# Reading the interface between a minibinder and a plasmid stabilization protein

One arginine on a target helix meets the starting binder in several ways at once: through hydrogen bonds, a salt bridge and nonpolar packing. It belongs to a plasmid stabilization protein from Actinomycetes, at a site that also includes hydrophobic side chains, other charged residues and a short strand.

Target sequence: MPQYKVEIAESAIKQLRRIDKPHLARIRAAIDQLATDPRPNGCKLLKDKPGCWRIRVGDYRIIYTIEDDRLVVTVIKVGSRGDVYDRL

Starting 90-residue minibinder: PSYLQAMRFFIAALGDDEEGKRLARRIAADPLRTTPEQVRRLLDLFKSSGDTALAYAYLALVEVIAVVKERDPAHGEELDRVFAAWFESQ

The predicted pose of the binder on its target:
């Protein structure tokens, strides 16, 4: 598998800062794994957001885009299950 | 350990910022010797390096401070106050 560059959008930074700190290590580890596997087991292509993928980390969801031609993954949202759906 | 992995991805996000890399490696090697000035300097460097670098700095420092709090609570709380204050000043 080629190595992807992981970028984190400003919107996701704001959301990371609102997450209780004990959960952040698992979320960071999941983001890191996108560099080697942008479509891990359990990922989902969102039907209502073209080009957006989602992975789960406990009660949290990571929303990201994949540009295979550039080998870039961009994390655009991180939030709890309800927040991710209701705040789009 | 989890914080070392966080620091490795963080260093990779720095591009050619050798001061930031040197500082990040020093913190990774001995987190219990991390100073308030090192925390501020790292955050300043990575704010100027872009959103991705700052995000990785945030995530890595959260894990470093957690390690410091576990082993030396007063030191860890001091670093946490400095960390929080930096974000308030932005």
């Amino acid at each position: 598998m080629p190595q992807y560059k992981v970028e984190i959008a400003e919107s996701a930074i704001k959301q990371l800062r609102r997450i209780d700190k004990p959960h952040l290590a698992r979320i960071r580890a999941a983001i890191d794994q996108l560099a080697t596997d942008p479509r891990p087991n359990g990922c989902k292509l969102l039907k209502d957001k073209p080009g957006c993928w989602r992975i789960r980390v406990g009660d949290y969801r990571i929303i990201y885009t994949i540009e295979d031609d550039r080998l870039v993954v961009t994390v655009i949202k991180v939030g709890s299950r309800g927040d991710v759906y209701d705040r789009l | 350990p989890s914080y070392l992995q966080a620091m490795r991805f963080f260093i990779a996000a720095l591009g050619d910022d050798e001061e930031g890399k040197r500082l990040a490696r020093r913190i990774a090697a001995d987190p219990l010797r991390t100073t308030p000035e090192q925390v501020r300097r790292l955050l300043d460097l990575f704010k100027s390096s872009g959103d991705t670098a700052l995000a990785y700095a945030y995530l890595a420092l959260v894990e470093v401070i957690a390690v410091v709090k576990e082993r030396d609570p007063a030191h860890g709380e001091e670093l946490d106050r400095v960390f929080a204050a930096w974000f308030e000043s932005q």

All structures and effects on binding described here are computed, not measured. Each trial makes substitutions in the parent sequence, the best-ranked binder up to that point.

## Trial 1

What happens when E63D shortens an acidic side chain on binder helix 4?

Result: Predicted binding is greatly reduced. Glu63 lies against target Ala25 and forms a salt bridge with that arginine, Arg28, whereas the variant cannot be placed reliably. Aspartate keeps the charge but probably lacks the reach.

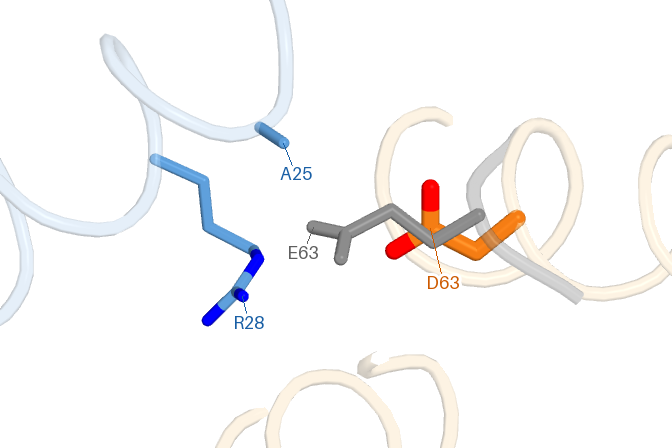
E63D beside target Ala25 and Arg28, with the old side chain gray, the new one orange and target residues blue. In every panel, a dashed line is a polar contact in that particular model; the text goes by what most predictions agree on, which may be fewer bonds.

## Trial 2

How does F87K, on helix 5, fare?

Result: It ranks far lower. Phe87 rests against target Arg17, and with lysine the model finds no dependable binding position. Replacing a flat ring with a positive charge beside arginine plausibly trades packing for repulsion.

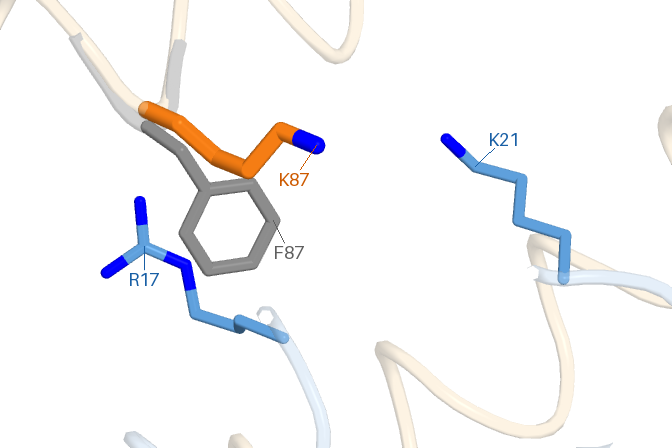
F87K overlaid on the parent's pose, near target Arg17 and Lys21.

## Trial 3

What do A55G, V62A and E63M do together on helix 4?

Result: The variant is much less likely to bind, by the model, and its placement is uncertain. In the parent, Ala55 meets target Ile8 and Ile13, and Val62 meets Lys21 and Leu24. Trimming both removes nonpolar surface, while methionine cannot replace Glu63's salt bridge. Any of these could matter.

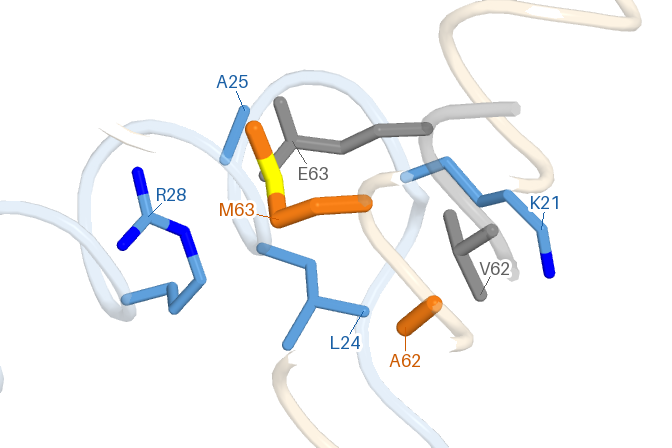
E63M and V62A with target Lys21, Leu24, Ala25 and Arg28.

## Trial 4

What follows when D51P puts proline early in helix 4?

Result: Predicted binding is improved, and D51P joins the parent sequence. Asp51 touches target Glu10 and Ile13, bringing two negative charges close together. Pro51 keeps only the Glu10 contact but presumably relieves the repulsion. Proline is also generally tolerated in a helix's first turn.

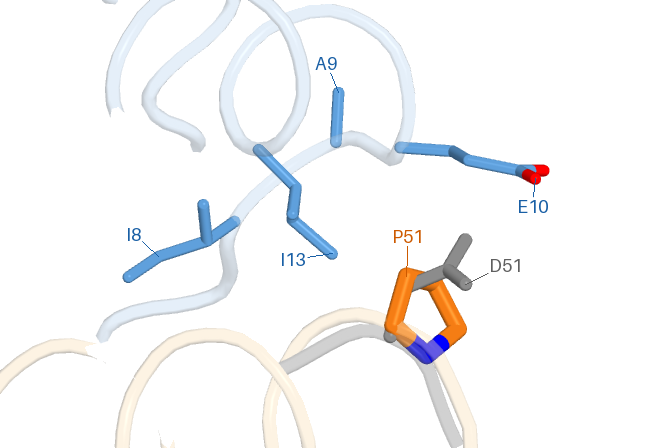
D51P with target Ile8, Ala9, Glu10 and Ile13.

## Trial 5

How do A6Y and F9H, on helix 1, affect the design?

Result: The pair is predicted to be very harmful. Ala6 sits against target Arg28 and Phe9 against Asp32, but the variant yields no trustworthy complex. Tyrosine may crowd the arginine, though its effect cannot be separated from histidine's.

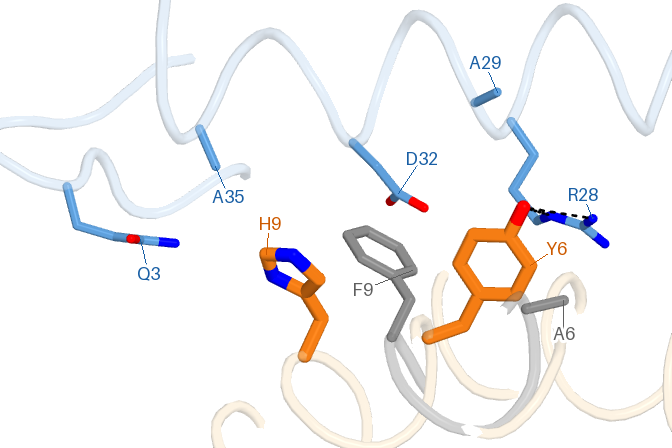
A6Y and F9H with target Gln3, Arg28, Ala29, Asp32 and Ala35.

## Trial 6

What about F83L and A84D, neighbours on helix 5?

Result: The variant ranks far higher and becomes the parent sequence. Neither original residue touches the target consistently, nor does Leu83, but Asp84 forms a salt bridge with target Lys21. Binder Asp80 also settles against that lysine, while Tyr58 loses contact with target Leu16. The new charge pair is a plausible cause, although neither substitution is tested alone.

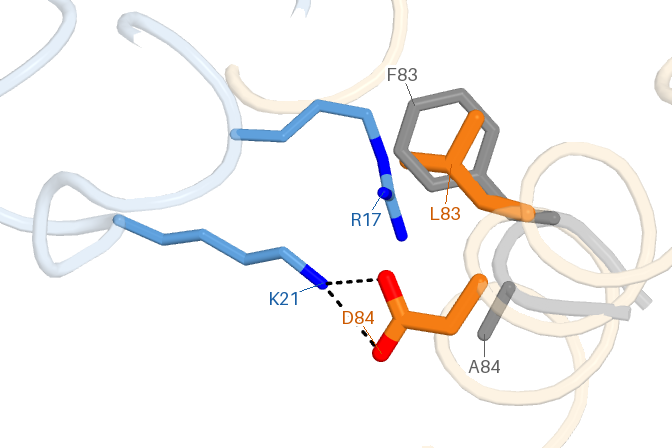
A84D and F83L with target Arg17 and Lys21.

## Trial 7

Where do A6I, V62I and E63Q, on helices 1 and 4, leave the design?

Result: Predicted binding falls sharply. Ile62 keeps valine's partners, but neutral Gln63 loses the salt bridge to target Arg28 and only grazes Ala25. Ile6 has no consistent contact, and Ser2 loses its hydrogen bonds to Arg28. Binder Phe9 and Tyr56 now reach that arginine, apparently without compensating.

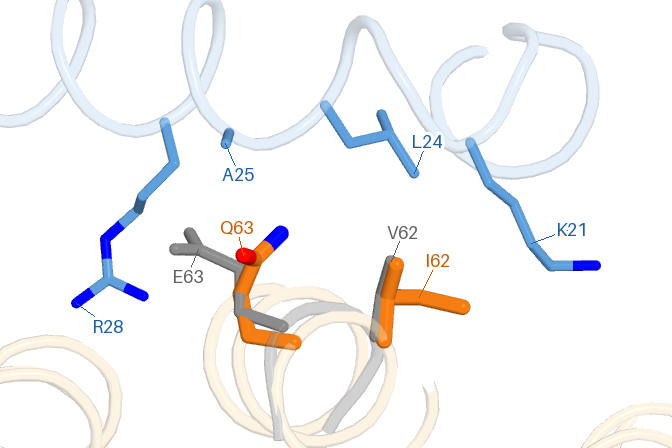
V62I and E63Q with target Lys21, Leu24, Ala25 and Arg28.

## Trial 8

What comes of F9N, L59F and D84E, spread over three helices?

Result: The variant ranks lower. Asn9 hydrogen bonds to target Asp32, Phe59 adds target Ile31 to leucine's partners, and Glu84 pairs with target Arg17 as well as Lys21. Binder Asp80 loses its packing against Lys21. Since these changes are mostly gains, the contacts do not readily explain the decline.

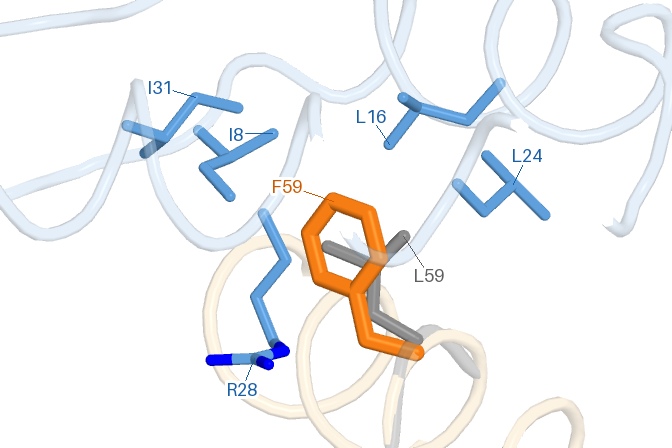
L59F among target Ile8, Leu16, Leu24, Arg28 and Ile31.

## Trial 9

What is the effect of S2T, T52S and D80E, on helices 1, 4 and 5?

Result: Predicted binding is essentially unchanged, and the parent sequence stays. Ser52 adds packing and a backbone-to-backbone hydrogen bond with target Ile8, while Tyr56 switches its hydrogen bond from target Asp32 to the Val6 backbone. However, Thr2 loses a hydrogen bond to target Arg28, and Glu80 lacks aspartate's salt bridge to Lys21. Gains and losses may cancel.

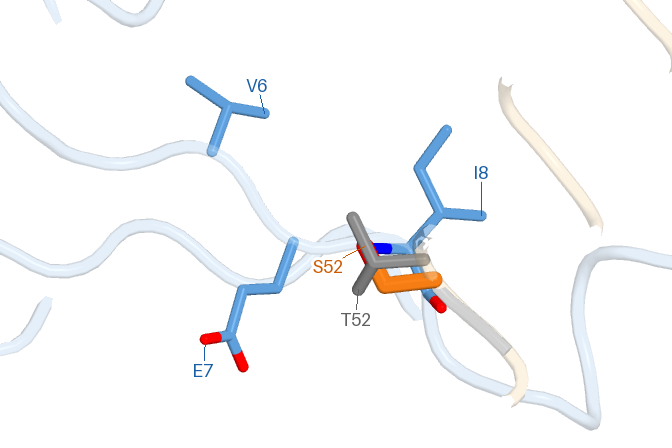
T52S beside target Val6, Glu7 and Ile8.

## Trial 10

How does the binder respond to Y56M on helix 4 and D84Y on helix 5?

Result: By the model, it is far less likely to bind, and no convincing pose emerges. Tyr56 contacts target Ile8 and hydrogen bonds to Asp32, while Asp84 pairs with target Lys21. Methionine lacks the hydroxyl and tyrosine the charge, so either loss could contribute.

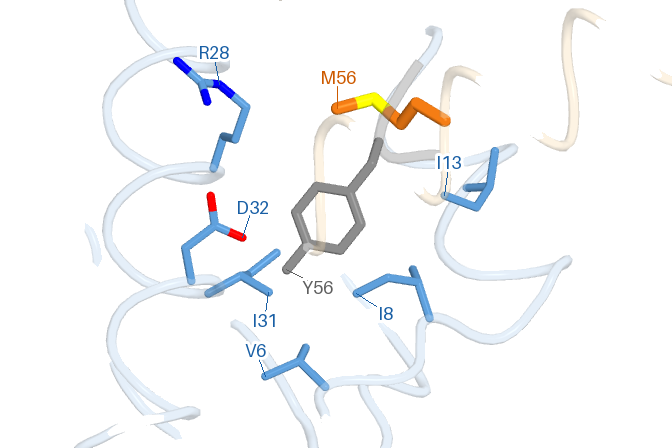
Y56M with target Val6, Ile8, Ile13, Arg28, Ile31 and Asp32.

## Trial 11

What do Y58W and L59D do in the middle of helix 4?

Result: They are predicted to be very harmful, leaving the binder's position unresolved. Tyr58 lies against target Arg17 and Leu24, and Leu59 against Leu16, Leu24 and Arg28. Burying aspartate among leucines is probably costly even with arginine nearby, and tryptophan may be too bulky.

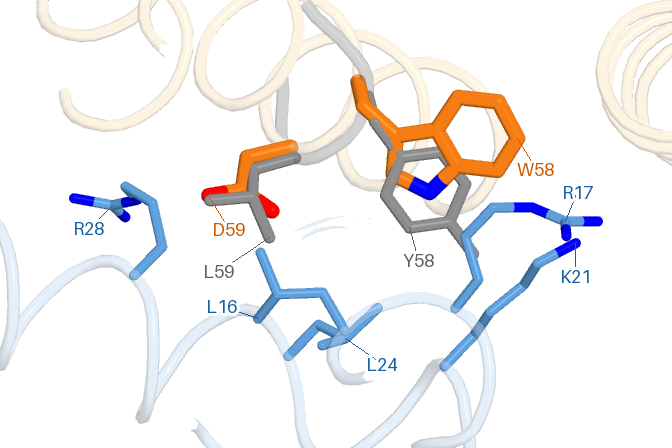
Y58W and L59D overlaid on the parent's pose, with target Leu16, Arg17, Lys21, Leu24 and Arg28.

## Trial 12

What changes when F9Y adds a hydroxyl on helix 1?

Result: The substitution is predicted to be harmless, ranking about level, and is not kept. Either ring rests against target Asp32, and the hydroxyl seems to find no useful partner.

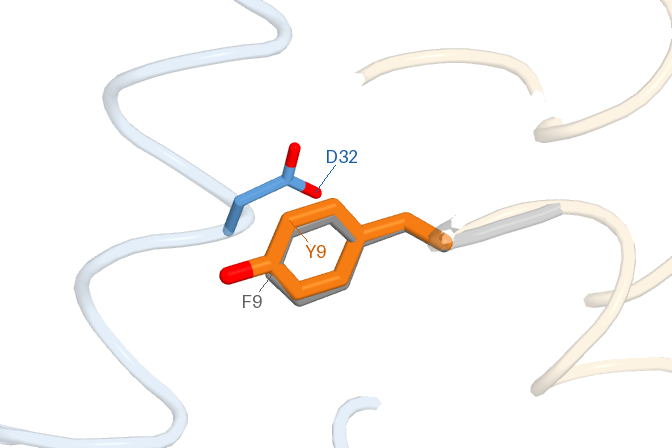
F9Y beside target Asp32.

## Trial 13

And when T52I and Y58F remove hydroxyls from helix 4?

Result: Predicted binding is much reduced. Phe58 retains target Arg17 and Leu24, but Ile52 loses threonine's contact with target Glu7 and its hydrogen bond to the Ile8 backbone, only brushing Ile8 and Ile13. Binder Pro51, Leu54 and Ala55 also lose contacts, suggesting that this end of the helix loosens.

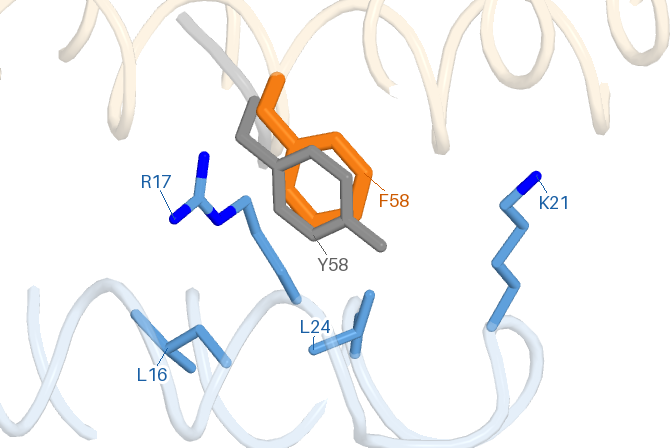
Y58F with target Leu16, Arg17, Lys21 and Leu24.

## Trial 14

How do the larger side chains of A6F, P51L and V62Q fare?

Result: The design ranks far lower. All three keep their target partners, and Leu51 adds Ile13. Elsewhere, Ser2 loses its hydrogen bonds to target Arg28, and Leu54 parts from Ile13. The added bulk may displace neighbours, but no single substitution can be blamed.

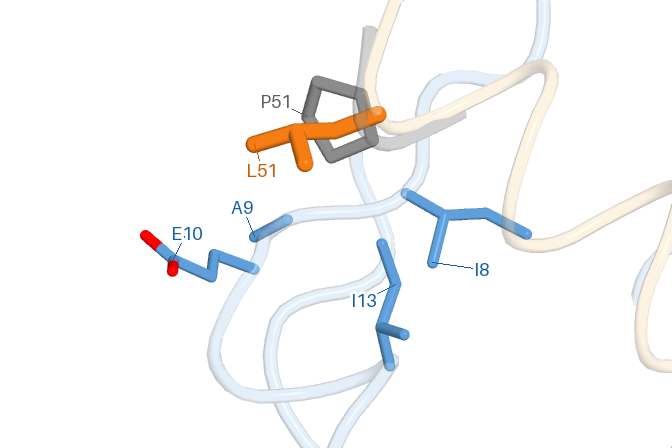
P51L with target Ile8, Ala9, Glu10 and Ile13.

## Trial 15

What does T52K do opposite the target's strand?

Result: It makes binding much less likely, by the model. Lys52 gains a salt bridge with target Glu7 but approaches the positive Lys5 and gives up the hydrogen bond to the Ile8 backbone. Binder Tyr56 also loses its bond to target Asp32. The new charge pair apparently cannot repay these costs.

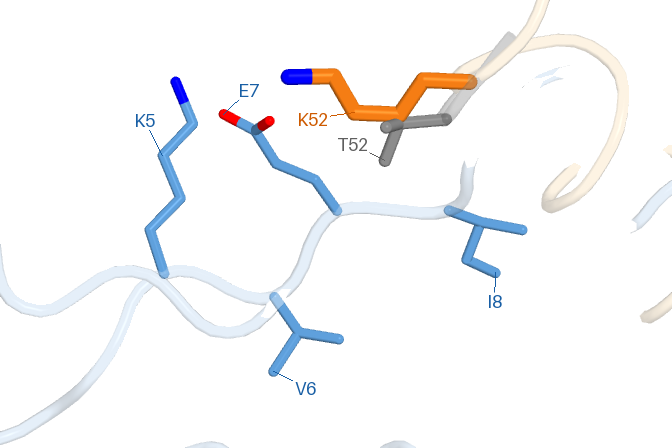
T52K beside target Lys5, Val6, Glu7 and Ile8.

## Trial 16

What happens when F9Q and F10L on helix 1 accompany T52S?

Result: Predicted binding is improved, and all three enter the parent sequence. Gln9 keeps the contact with target Asp32, and position 10 still has no consistent partner. Ser52 retains threonine's interactions and adds packing and a backbone-to-backbone bond with target Ile8, while Tyr56 again switches from Asp32 to the Val6 backbone. Serine may fit the strand more closely, but trial 9 includes it without a net gain, so the credit belongs to the combination.

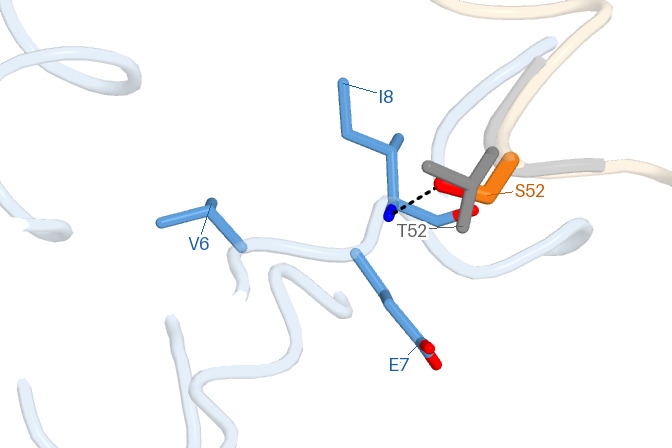
T52S with target Val6, Glu7 and Ile8.

## Trial 17

How do Q9L, S52T and F87L compare with this parent?

Result: They rank far lower. Leu9 still meets target Asp32, and Leu87 still meets Arg17. With threonine back, the extra contacts with target Ile8 disappear, as does Tyr56's bond to Val6. Earlier parents tolerate threonine, so the leucines may share responsibility.

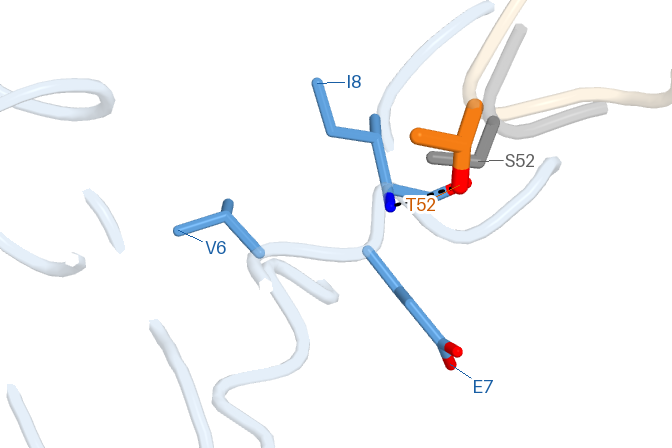
S52T beside target Val6, Glu7 and Ile8.

## Trial 18

What if S2Y and S52I replace serines on helices 1 and 4?

Result: Predicted binding drops steeply. Tyr2 keeps only the backbone hydrogen bond to target Arg28, and Ile52 touches target Glu7 but loses its hold on Ile8. Binder Glu63 gains packing against Arg28, which seems a poor exchange for the lost hydrogen bonds.

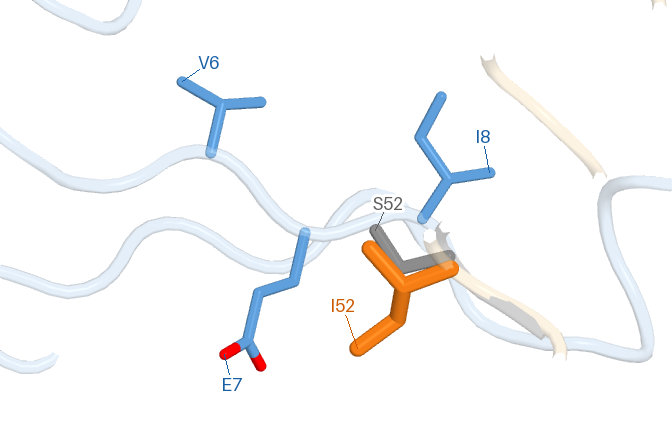
S52I beside target Val6, Glu7 and Ile8.

## Trial 19

What follows from A12S on helix 1 with S52R and Y56L on helix 4?

Result: The set is predicted to be very harmful. Ser12 loses alanine's faint contact with target Lys5. Arg52 still meets target Glu7 but bonds to the backbone of Val6 instead of Ile8. Leu56 cannot make tyrosine's bond to Val6 and hardly reaches Ile8. Although Gln9 gains a hydrogen bond to target Arg28, the fit along the strand appears poorer.

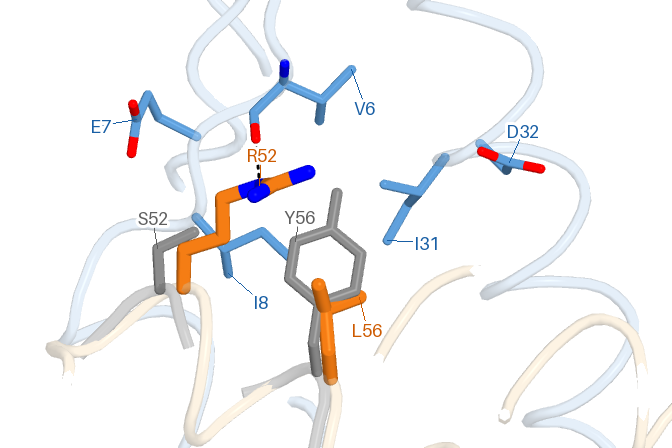
S52R and Y56L with target Val6, Glu7, Ile8, Ile31 and Asp32.

## What does this target want from a binder?

The best design is that of trial 16. It carries F9Q, F10L, D51P, T52S, F83L and A84D, ranks far higher than the start, and has a confidently predicted interface.

Final sequence: PSYLQAMRQLIAALGDDEEGKRLARRIAADPLRTTPEQVRRLLDLFKSSGPSALAYAYLALVEVIAVVKERDPAHGEELDRVLDAWFESQ

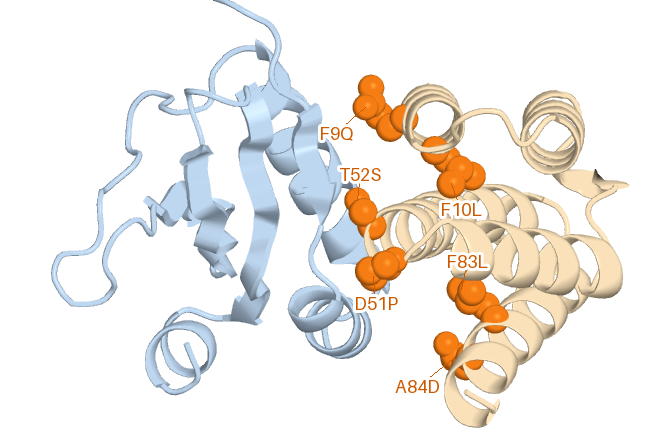
The final complex, with the target pale blue, the binder pale orange and side chains that differ from the start as orange spheres.

The predictions favor an interface carried by binder helix 4, with Leu54, Ala55, Tyr58, Leu59 and Val62 covering target Ile8, Ile13, Leu16 and Leu24 with nonpolar surface. Along the target's strand, they favor hydrogen bonds to the backbone from Tyr56 and from a small hydroxyl side chain at 52, serine in the best design.

Around target Arg28, they favor the reach and charge of Glu63, with small residues at binder positions 2 and 6. Acidic Asp80 and Asp84 complement target Lys21, aromatic Phe87 covers target Arg17, and uncharged Pro51 suits target Glu10. Binder position 9 accepts phenylalanine, tyrosine or glutamine.

Single substitutions argue against aspartate at 51 or 63 and lysine at 52 or 87. Combined substitutions argue, less directly, against bulk at 2, 6 or 52, a charge at 59, and the loss of Tyr56 or Asp84.